Interviewer: How does a small helical binder grip a surface where acidic side chains sit beside exposed hydrocarbon and a proline-rich loop? That is the problem posed by this HalOD1 output domain-containing protein from Haloarcula.

The target sequence is MALDPWAPPSQTTVPASVRIIEAVAELEGVDPLALEPGLDEVIDTDALDYLLRHDGAPFTLEFSYGTHHVLLTETAIHIDGRTTLYHD

The 94-residue starting minibinder is SGPNQTKEEIEAILDEIFDIVVGAEPGAPPDDRRVLRWMKKLLQILFRMSEGMTADEFRRALIELLRKFAEMVAERPGLSGLQPILDEFERELA

Predicted starting complex, target first:
Amino acid sequence: MALDPWAPPSQTTVPASVRIIEAVAELEGVDPLALEPGLDEVIDTDALDYLLRHDGAPFTLEFSYGTHHVLLTETAIHIDGRTTLYHD
Amino acid sequence: SGPNQTKEEIEAILDEIFDIVVGAEPGAPPDDRRVLRWMKKLLQILFRMSEGMTADEFRRALIELLRKFAEMVAERPGLSGLQPILDEFERELA
């Protein structure tokens, strides 16, 4: 039961939406708990995490998050052209 | 309960809060569901940050997060039932 966005935090691996929030907060130099706007104001984070759990098919998803341009593919997160892999 | 909780006990409380937030999502209007989804993300982030915290730091951070949640639900009639639950968890941690 590795990637279940509905499982409690102590019982799951890191959802993609959480990785996006952490990456944006790092770029902005802020506490991720204080990041505004919340990512869920911009996109349905449960739907995003569900899509990324069911990988294999090529896809591209783009959106703006504050001043950042986010580009997601089946293999990576790109924020303002910087790449973060889903799996470290 | 109170300042003598271990990190594992605080994790269990965080997980209980998470489960309550998840349980509130069905039947909530779209705007309220969006707030609940954000609350879930904040709990997930705090859990990850807790790896680098002492139990006391984690407890204090969870109290502060519960206060933030109270603010987030304060003007939302559909989420008003969460207020006493959030208050009780804050008292348990204090």

Designer: Charged groups need partners as they lose water, while nonpolar patches need a close fit. The binder meets this surface with its first two helices. Every structure and binding change here comes from a prediction, with nothing measured in a lab.

Interviewer: The first round makes two edits in helix 2, L46M and R48K. What happens?

Designer: Binder Leu46 grazes target Leu33, while Arg48 lies against target Val14 and forms a salt bridge with Glu22. Predicted affinity is about the same, so the parent sequence stays. Methionine makes the same light contact, and lysine keeps both of arginine's partners, though near the target's positive Arg19. These similar side chains seem to do similar jobs.

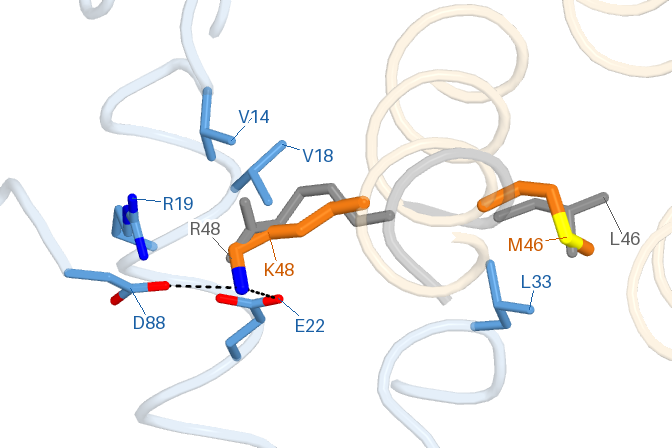
R48K and L46M near target Val14, Glu22 and Leu33, with old side chains gray, new ones orange and target residues blue. Here and below, any dashes link polar atoms that lie close in one sampled model; the description keeps to bonds found in a majority of the models.

Interviewer: What about K40I with R48Y?

Designer: Both original residues form salt bridges, Lys40 with target Asp46 and Arg48 with target Glu22. Predicted affinity is lower, and the edits are dropped. Ile40 finds no steady partner, and Tyr48 rests on target Val14 and Pro15. The binder shifts, loosening helix 1 from the target's proline-rich loop. Losing the charge pairs is a plausible cause, though their effects cannot be separated.

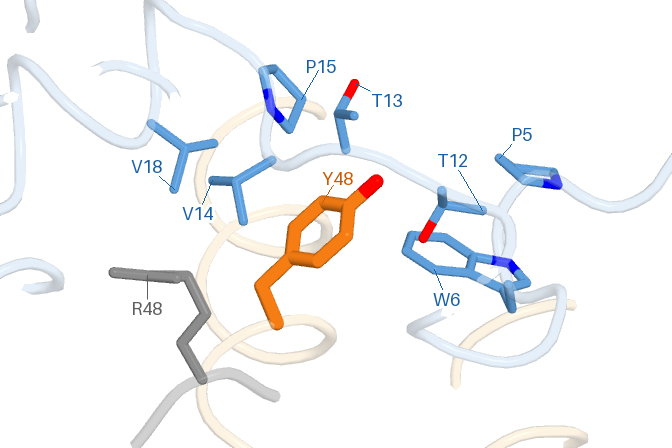
R48Y with target Trp6, Val14, Pro15 and Val18.

Interviewer: And L42Q alone?

Designer: Leu42, in helix 2, sits against target Leu33. Predicted affinity is higher, and this becomes the parent sequence. Glutamine keeps the contact and adds a hydrogen bond to that leucine's backbone. Satisfying an exposed backbone group probably helps, even though a few neighboring contacts fade.

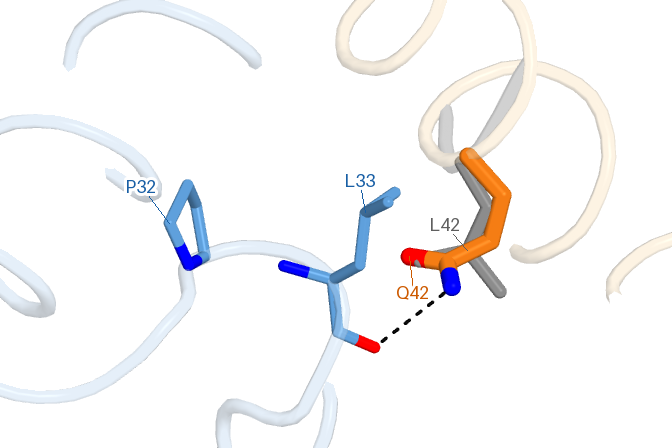
L42Q beside target Pro32 and Leu33.

Interviewer: What does F18H do in helix 1?

Designer: Phe18 spreads across the target loop from Trp6 to Pro9. Predicted affinity hardly changes, and phenylalanine stays. The smaller, more polar histidine only brushes target Trp6, while binder Trp38 gains contact with target Asp40. The phenyl ring may contribute less than its contacts suggest.

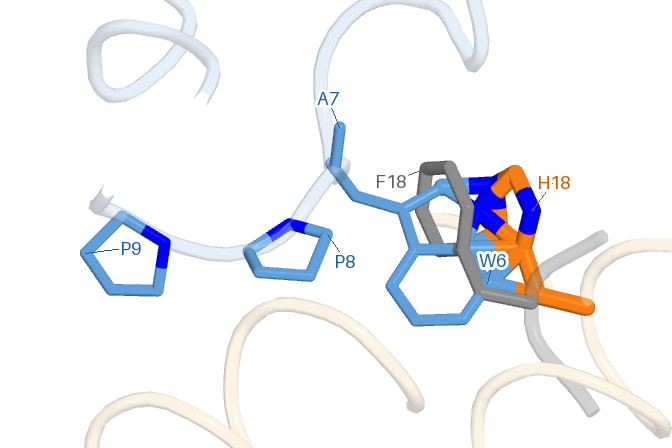
F18H with target Trp6, Ala7, Pro8 and Pro9.

Interviewer: E11K reverses a charge on the same helix. Does it matter?

Designer: Glu11 has no steady target contact. Predicted affinity stays level, so the edit is not kept. Lysine finds no partner either, which suggests that positive charge alone offers little without an acid in reach.

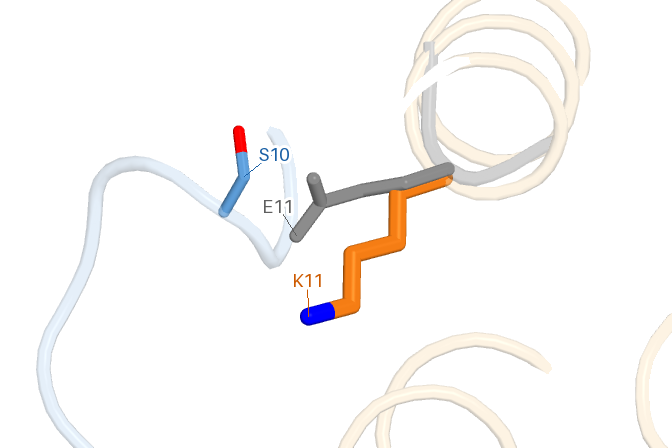
E11K near target Ser10.

Interviewer: How do K41R and A94Q fare?

Designer: Lys41, in helix 2, touches target Ile21, hydrogen-bonds to Ser17 and pairs with Asp49. Ala94, at the binder's tail, is out of contact. The pair gives higher predicted affinity, and both are carried forward. Arg41 bridges target Asp46 and Asp49 and hydrogen-bonds to Thr45, while Gln94 remains unengaged. Arginine's broad guanidinium group can serve several partners at once, making it the likelier contributor, though it is not tested alone.

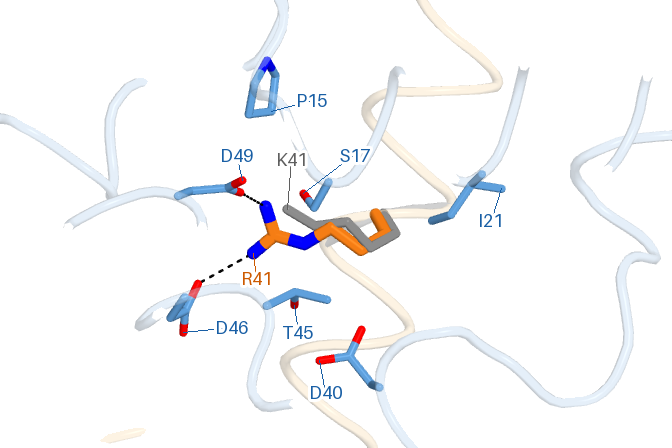
K41R among target Ser17, Ile21, Thr45, Asp46 and Asp49.

Interviewer: What follows from M49K with E75K?

Designer: Met49, in helix 2, leans on target Leu33, and Glu75 lies in a binder loop without a target partner. There is no real change in predicted affinity, and neither edit is kept. Lys49 holds the Leu33 contact and reaches target Asp31, while Lys75 touches nothing. Binder Arg41 loses its bond to target Thr45, perhaps offsetting the new salt bridge.

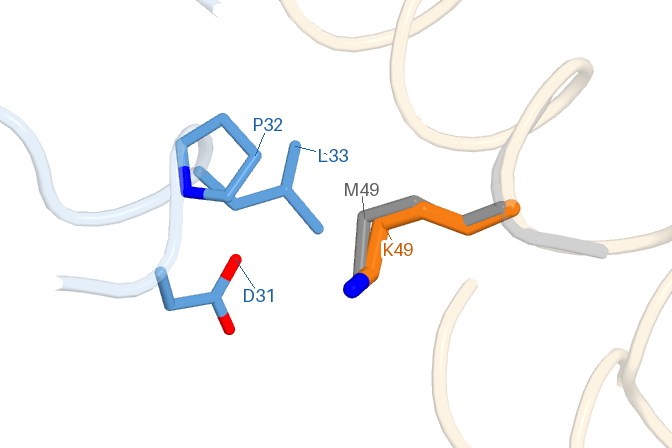
M49K with target Asp31, Pro32 and Leu33.

Interviewer: This round combines D15I, I45L, F47L and K68Q. What do those positions touch?

Designer: Binder Asp15 contacts target Pro8 and hydrogen-bonds to Ser10, including its backbone. Ile45 nestles among target Val18, Ile21, Pro32 and Leu33. Phe47 covers target Pro9 and Ser10, and Lys68, in helix 3, skims Leu33 and Glu36. Predicted affinity comes out lower, so the parent sequence stands. Leu45 still fills the nonpolar patch, but Ile15 and Gln68 make no steady contact, and Leu47 retains only target Pro9. Isoleucine cannot replace aspartate's hydrogen bonds, so a weaker hold on the loop is one possible explanation.

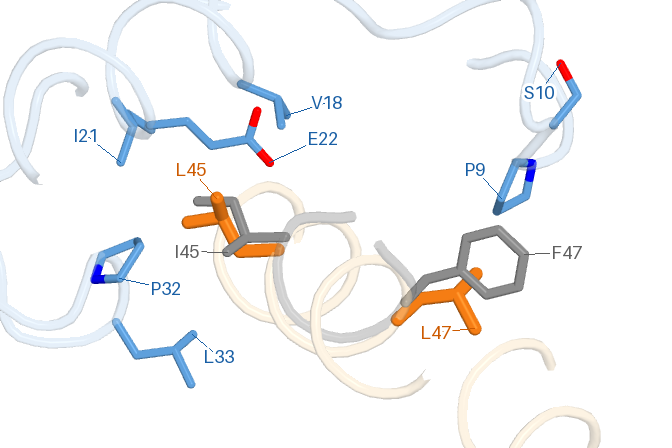
I45L and F47L with target Pro9, Ser10, Val18, Ile21 and Leu33.

Interviewer: What about V22L and Q42V?

Designer: In this parent, helix 1's Val22 has no steady contact, and Gln42 bonds to the backbone of target Leu33. Predicted affinity is much lower, and both edits are discarded. Leu22 reaches target Trp6. Val42 still touches Leu33 without the hydrogen bond, and binder Ile45 loses target Val18. Short, branched valine may fit this helical position poorly, but the larger Leu22 could also be responsible.

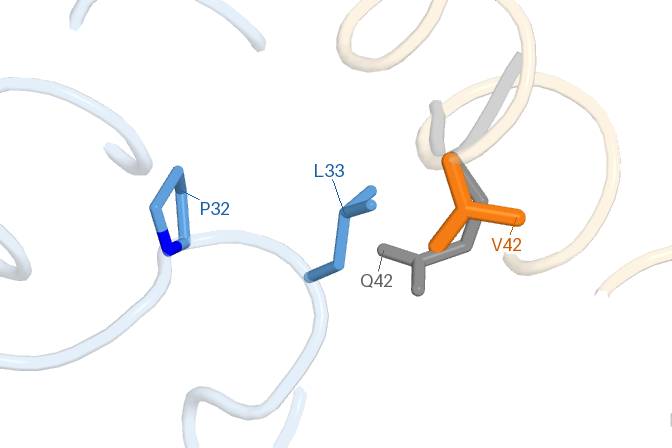
Q42V beside target Pro32 and Leu33.

Interviewer: And R34H, R37Y, F47W and M49L, all in helix 2?

Designer: Arg34 lies against target Asp40, and Arg37 forms salt bridges with Asp40 and Asp44. Phe47 meets target Pro9 and Ser10, and Met49 meets Leu33. This combination has lower predicted affinity and is set aside. Leu49 preserves its contact, but His34 only grazes target Asp40 and Trp47 loses the loop. Tyr37 touches the acidic patch without balancing its charge, which probably accounts for part of the loss.

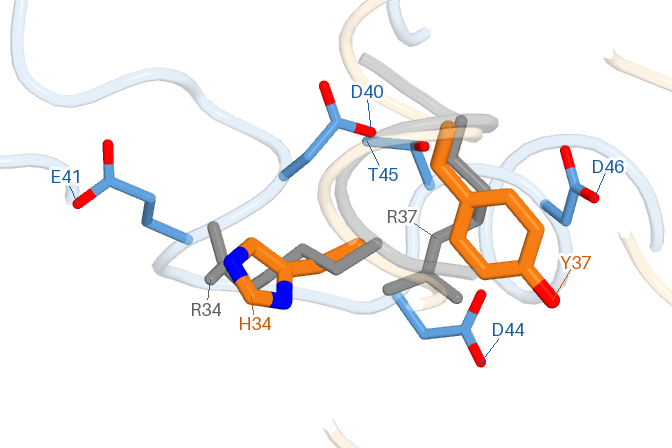
R37Y and R34H near target Asp40, Glu41, Asp44 and Asp46.

Interviewer: What happens with F18T, Q42W, Q44V and R48M?

Designer: Binder Phe18 covers the proline-rich loop, Gln42 bonds to target Leu33, Gln44 touches target Pro9, Pro15 and Val18, and Arg48 pairs with target Glu22. Predicted affinity is far lower, so none is kept. The model cannot place this binder reliably, leaving no new contacts to interpret. Changing size and polarity at so many contact points may simply be too disruptive.

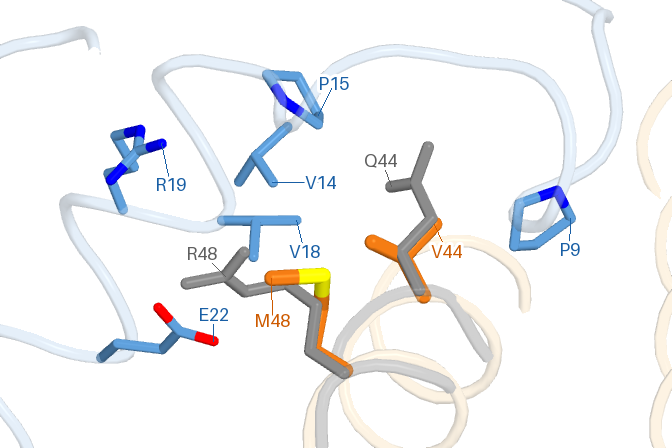
R48M and Q44V, with the variant overlaid on the earlier pose near target Pro9, Val18 and Glu22.

Interviewer: What does M49K do by itself?

Designer: Met49 again starts against target Leu33. Predicted affinity is essentially unchanged, as is the parent sequence. Lysine's hydrocarbon stem keeps that contact while its tip pairs with target Asp31. An exposed salt bridge may barely repay the cost of displacing water.

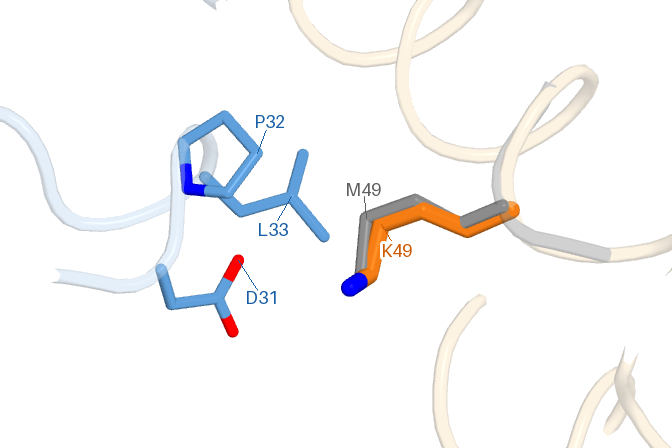
M49K alongside target Asp31, Pro32 and Leu33.

Interviewer: And M49K together with E11I, E25Q and Q42L?

Designer: Met49 and Gln42 both engage target Leu33. In helix 1, Glu11 has no partner, and Glu25 sits near the like charge of target Asp46. Predicted affinity is higher, and all four edits enter the parent sequence. Gln25 now hydrogen-bonds to Asp46, Lys49 pairs with target Asp31, and Ile11 brushes target Ser10. Leu42 gives up the backbone bond, while binder Trp38 settles against target Ile21, Gly38 and Leu39. Relieving repulsion is an attractive explanation, but no edit can take sole credit. Glutamine's earlier advantage at position 42 may depend on its surroundings.

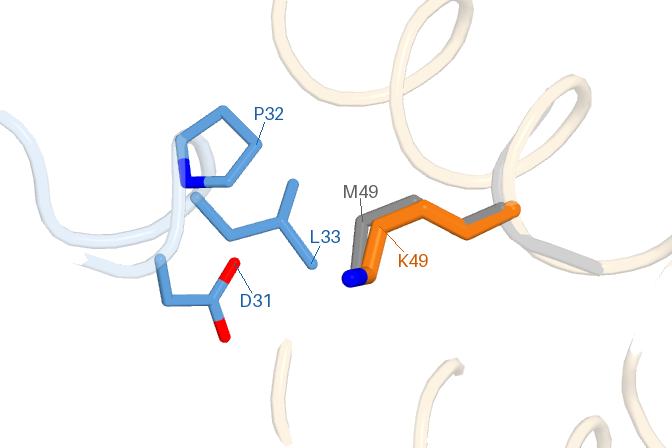
M49K with target Asp31, Pro32 and Leu33.

Interviewer: How about D19L, R34Y, Q44F and I45D?

Designer: Binder Asp19 lightly touches target Trp6 and Pro8, and Arg34 lies along target Asp40 and Glu41. Gln44 meets target Pro9, Pro15 and Val18, and Ile45 fills the nonpolar patch. The result is much lower predicted affinity, and the edits are dropped. No dependable binding arrangement emerges. Burying aspartate among hydrocarbons would be costly, so I45D is a suspect, though the other edits may contribute.

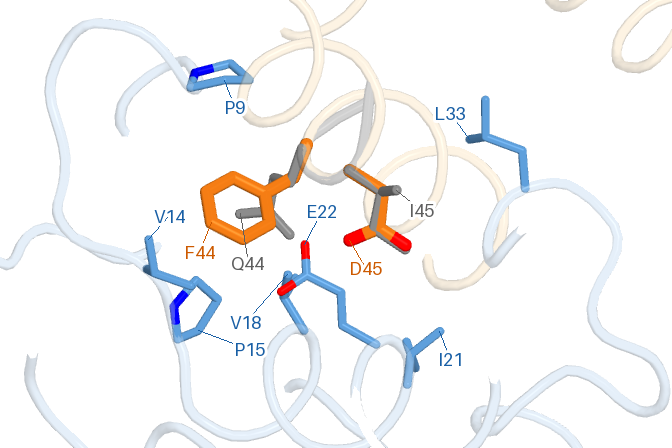
Q44F and I45D, with the variant overlaid on the earlier pose near target Pro9, Val18, Ile21 and Leu33.

Interviewer: What does R37I do alone?

Designer: Arg37 bridges target Asp40 and Asp44 and touches Asp46. Predicted affinity is far lower, so arginine stays. The binder adopts a different pose, with Ile37 against target Val18, Ile21, Pro32 and Leu33. This suggests that the arginine helps fix where helix 2 sits on the target.

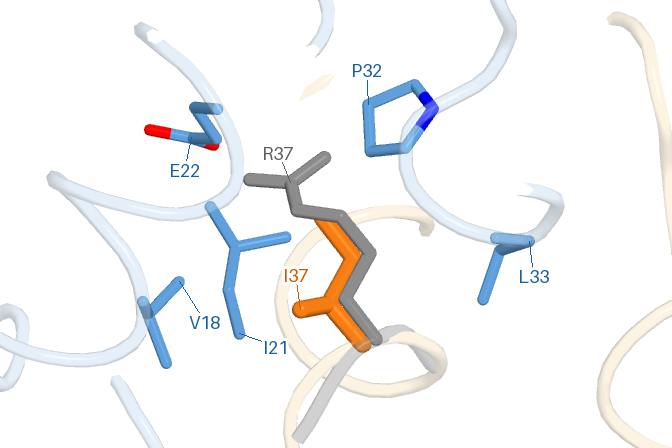
R37I, with the old binder overlaid on the new pose near target Val18, Ile21, Pro32 and Leu33.

Interviewer: And I11A with R37K?

Designer: Ile11 only skims target Ser10, while Arg37 holds the same acidic cluster. Predicted affinity is much lower, and neither edit is retained. Ala11 loses contact. Lys37 pairs with target Asp44 and Asp46 but no longer forms a salt bridge with Asp40, and binder Gln25 loses its hydrogen bond. Arginine's shape probably matters as well as its charge, although I11A is not separately tested.

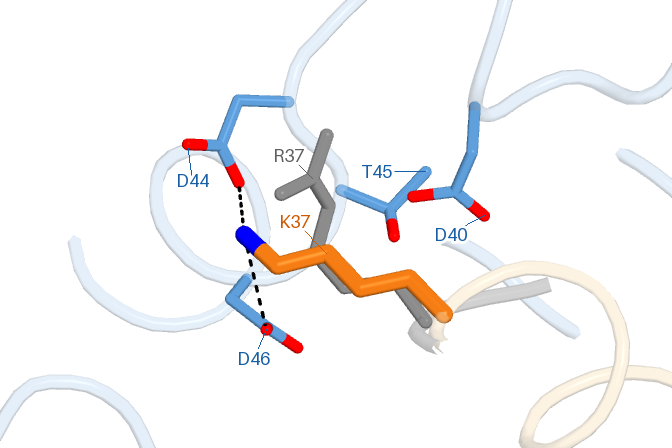
R37K among target Asp40, Asp44, Thr45 and Asp46.

Interviewer: Which design comes out best overall?

Designer: The parent sequence from round 13, with far higher predicted affinity than the start and a confidently modelled interface. It carries E11I, E25Q, K41R, M49K and A94Q, with position 42 back to leucine.

Its sequence is SGPNQTKEEIIAILDEIFDIVVGAQPGAPPDDRRVLRWMKRLLQILFRKSEGMTADEFRRALIELLRKFAEMVAERPGLSGLQPILDEFERELQ

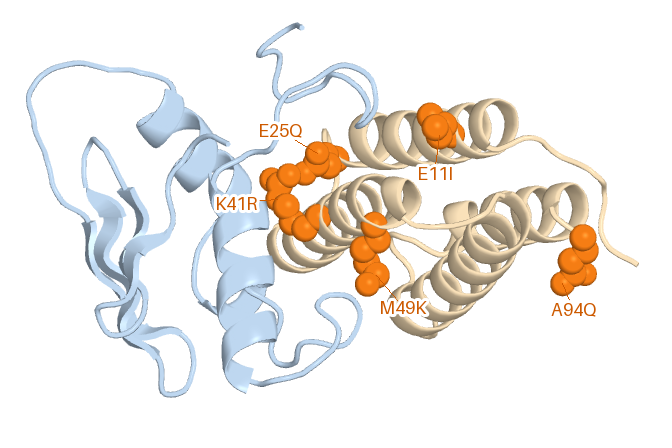
The final complex, with the target pale blue, the binder pale orange and side chains that differ from the start as orange spheres.

Interviewer: So what does this target want from a binder?

Designer: The predictions favor arginines facing its acidic cluster: binder Arg37 for target Asp40 and Asp44, most clearly, and Arg41 for Asp46 and Asp49. The best design also meets target Asp46 with Lys40 and neutral Gln25, and target Glu22 with a positive residue at 48.

The nonpolar patch around target Val18, Ile21, Pro32 and Leu33 takes an aliphatic side chain at binder position 45, flanked by Trp38 and by leucine or glutamine at 42. Binder Asp15 and Phe47 hold the proline-rich loop, while positions 18 and 49 tolerate some change.

Above all, the predictions argue against replacing Arg37. Less certainly, because the edits come in groups, they disfavor an acid at 45, valine at 42, and nonpolar replacements for the charged residues at 15, 40 and 48.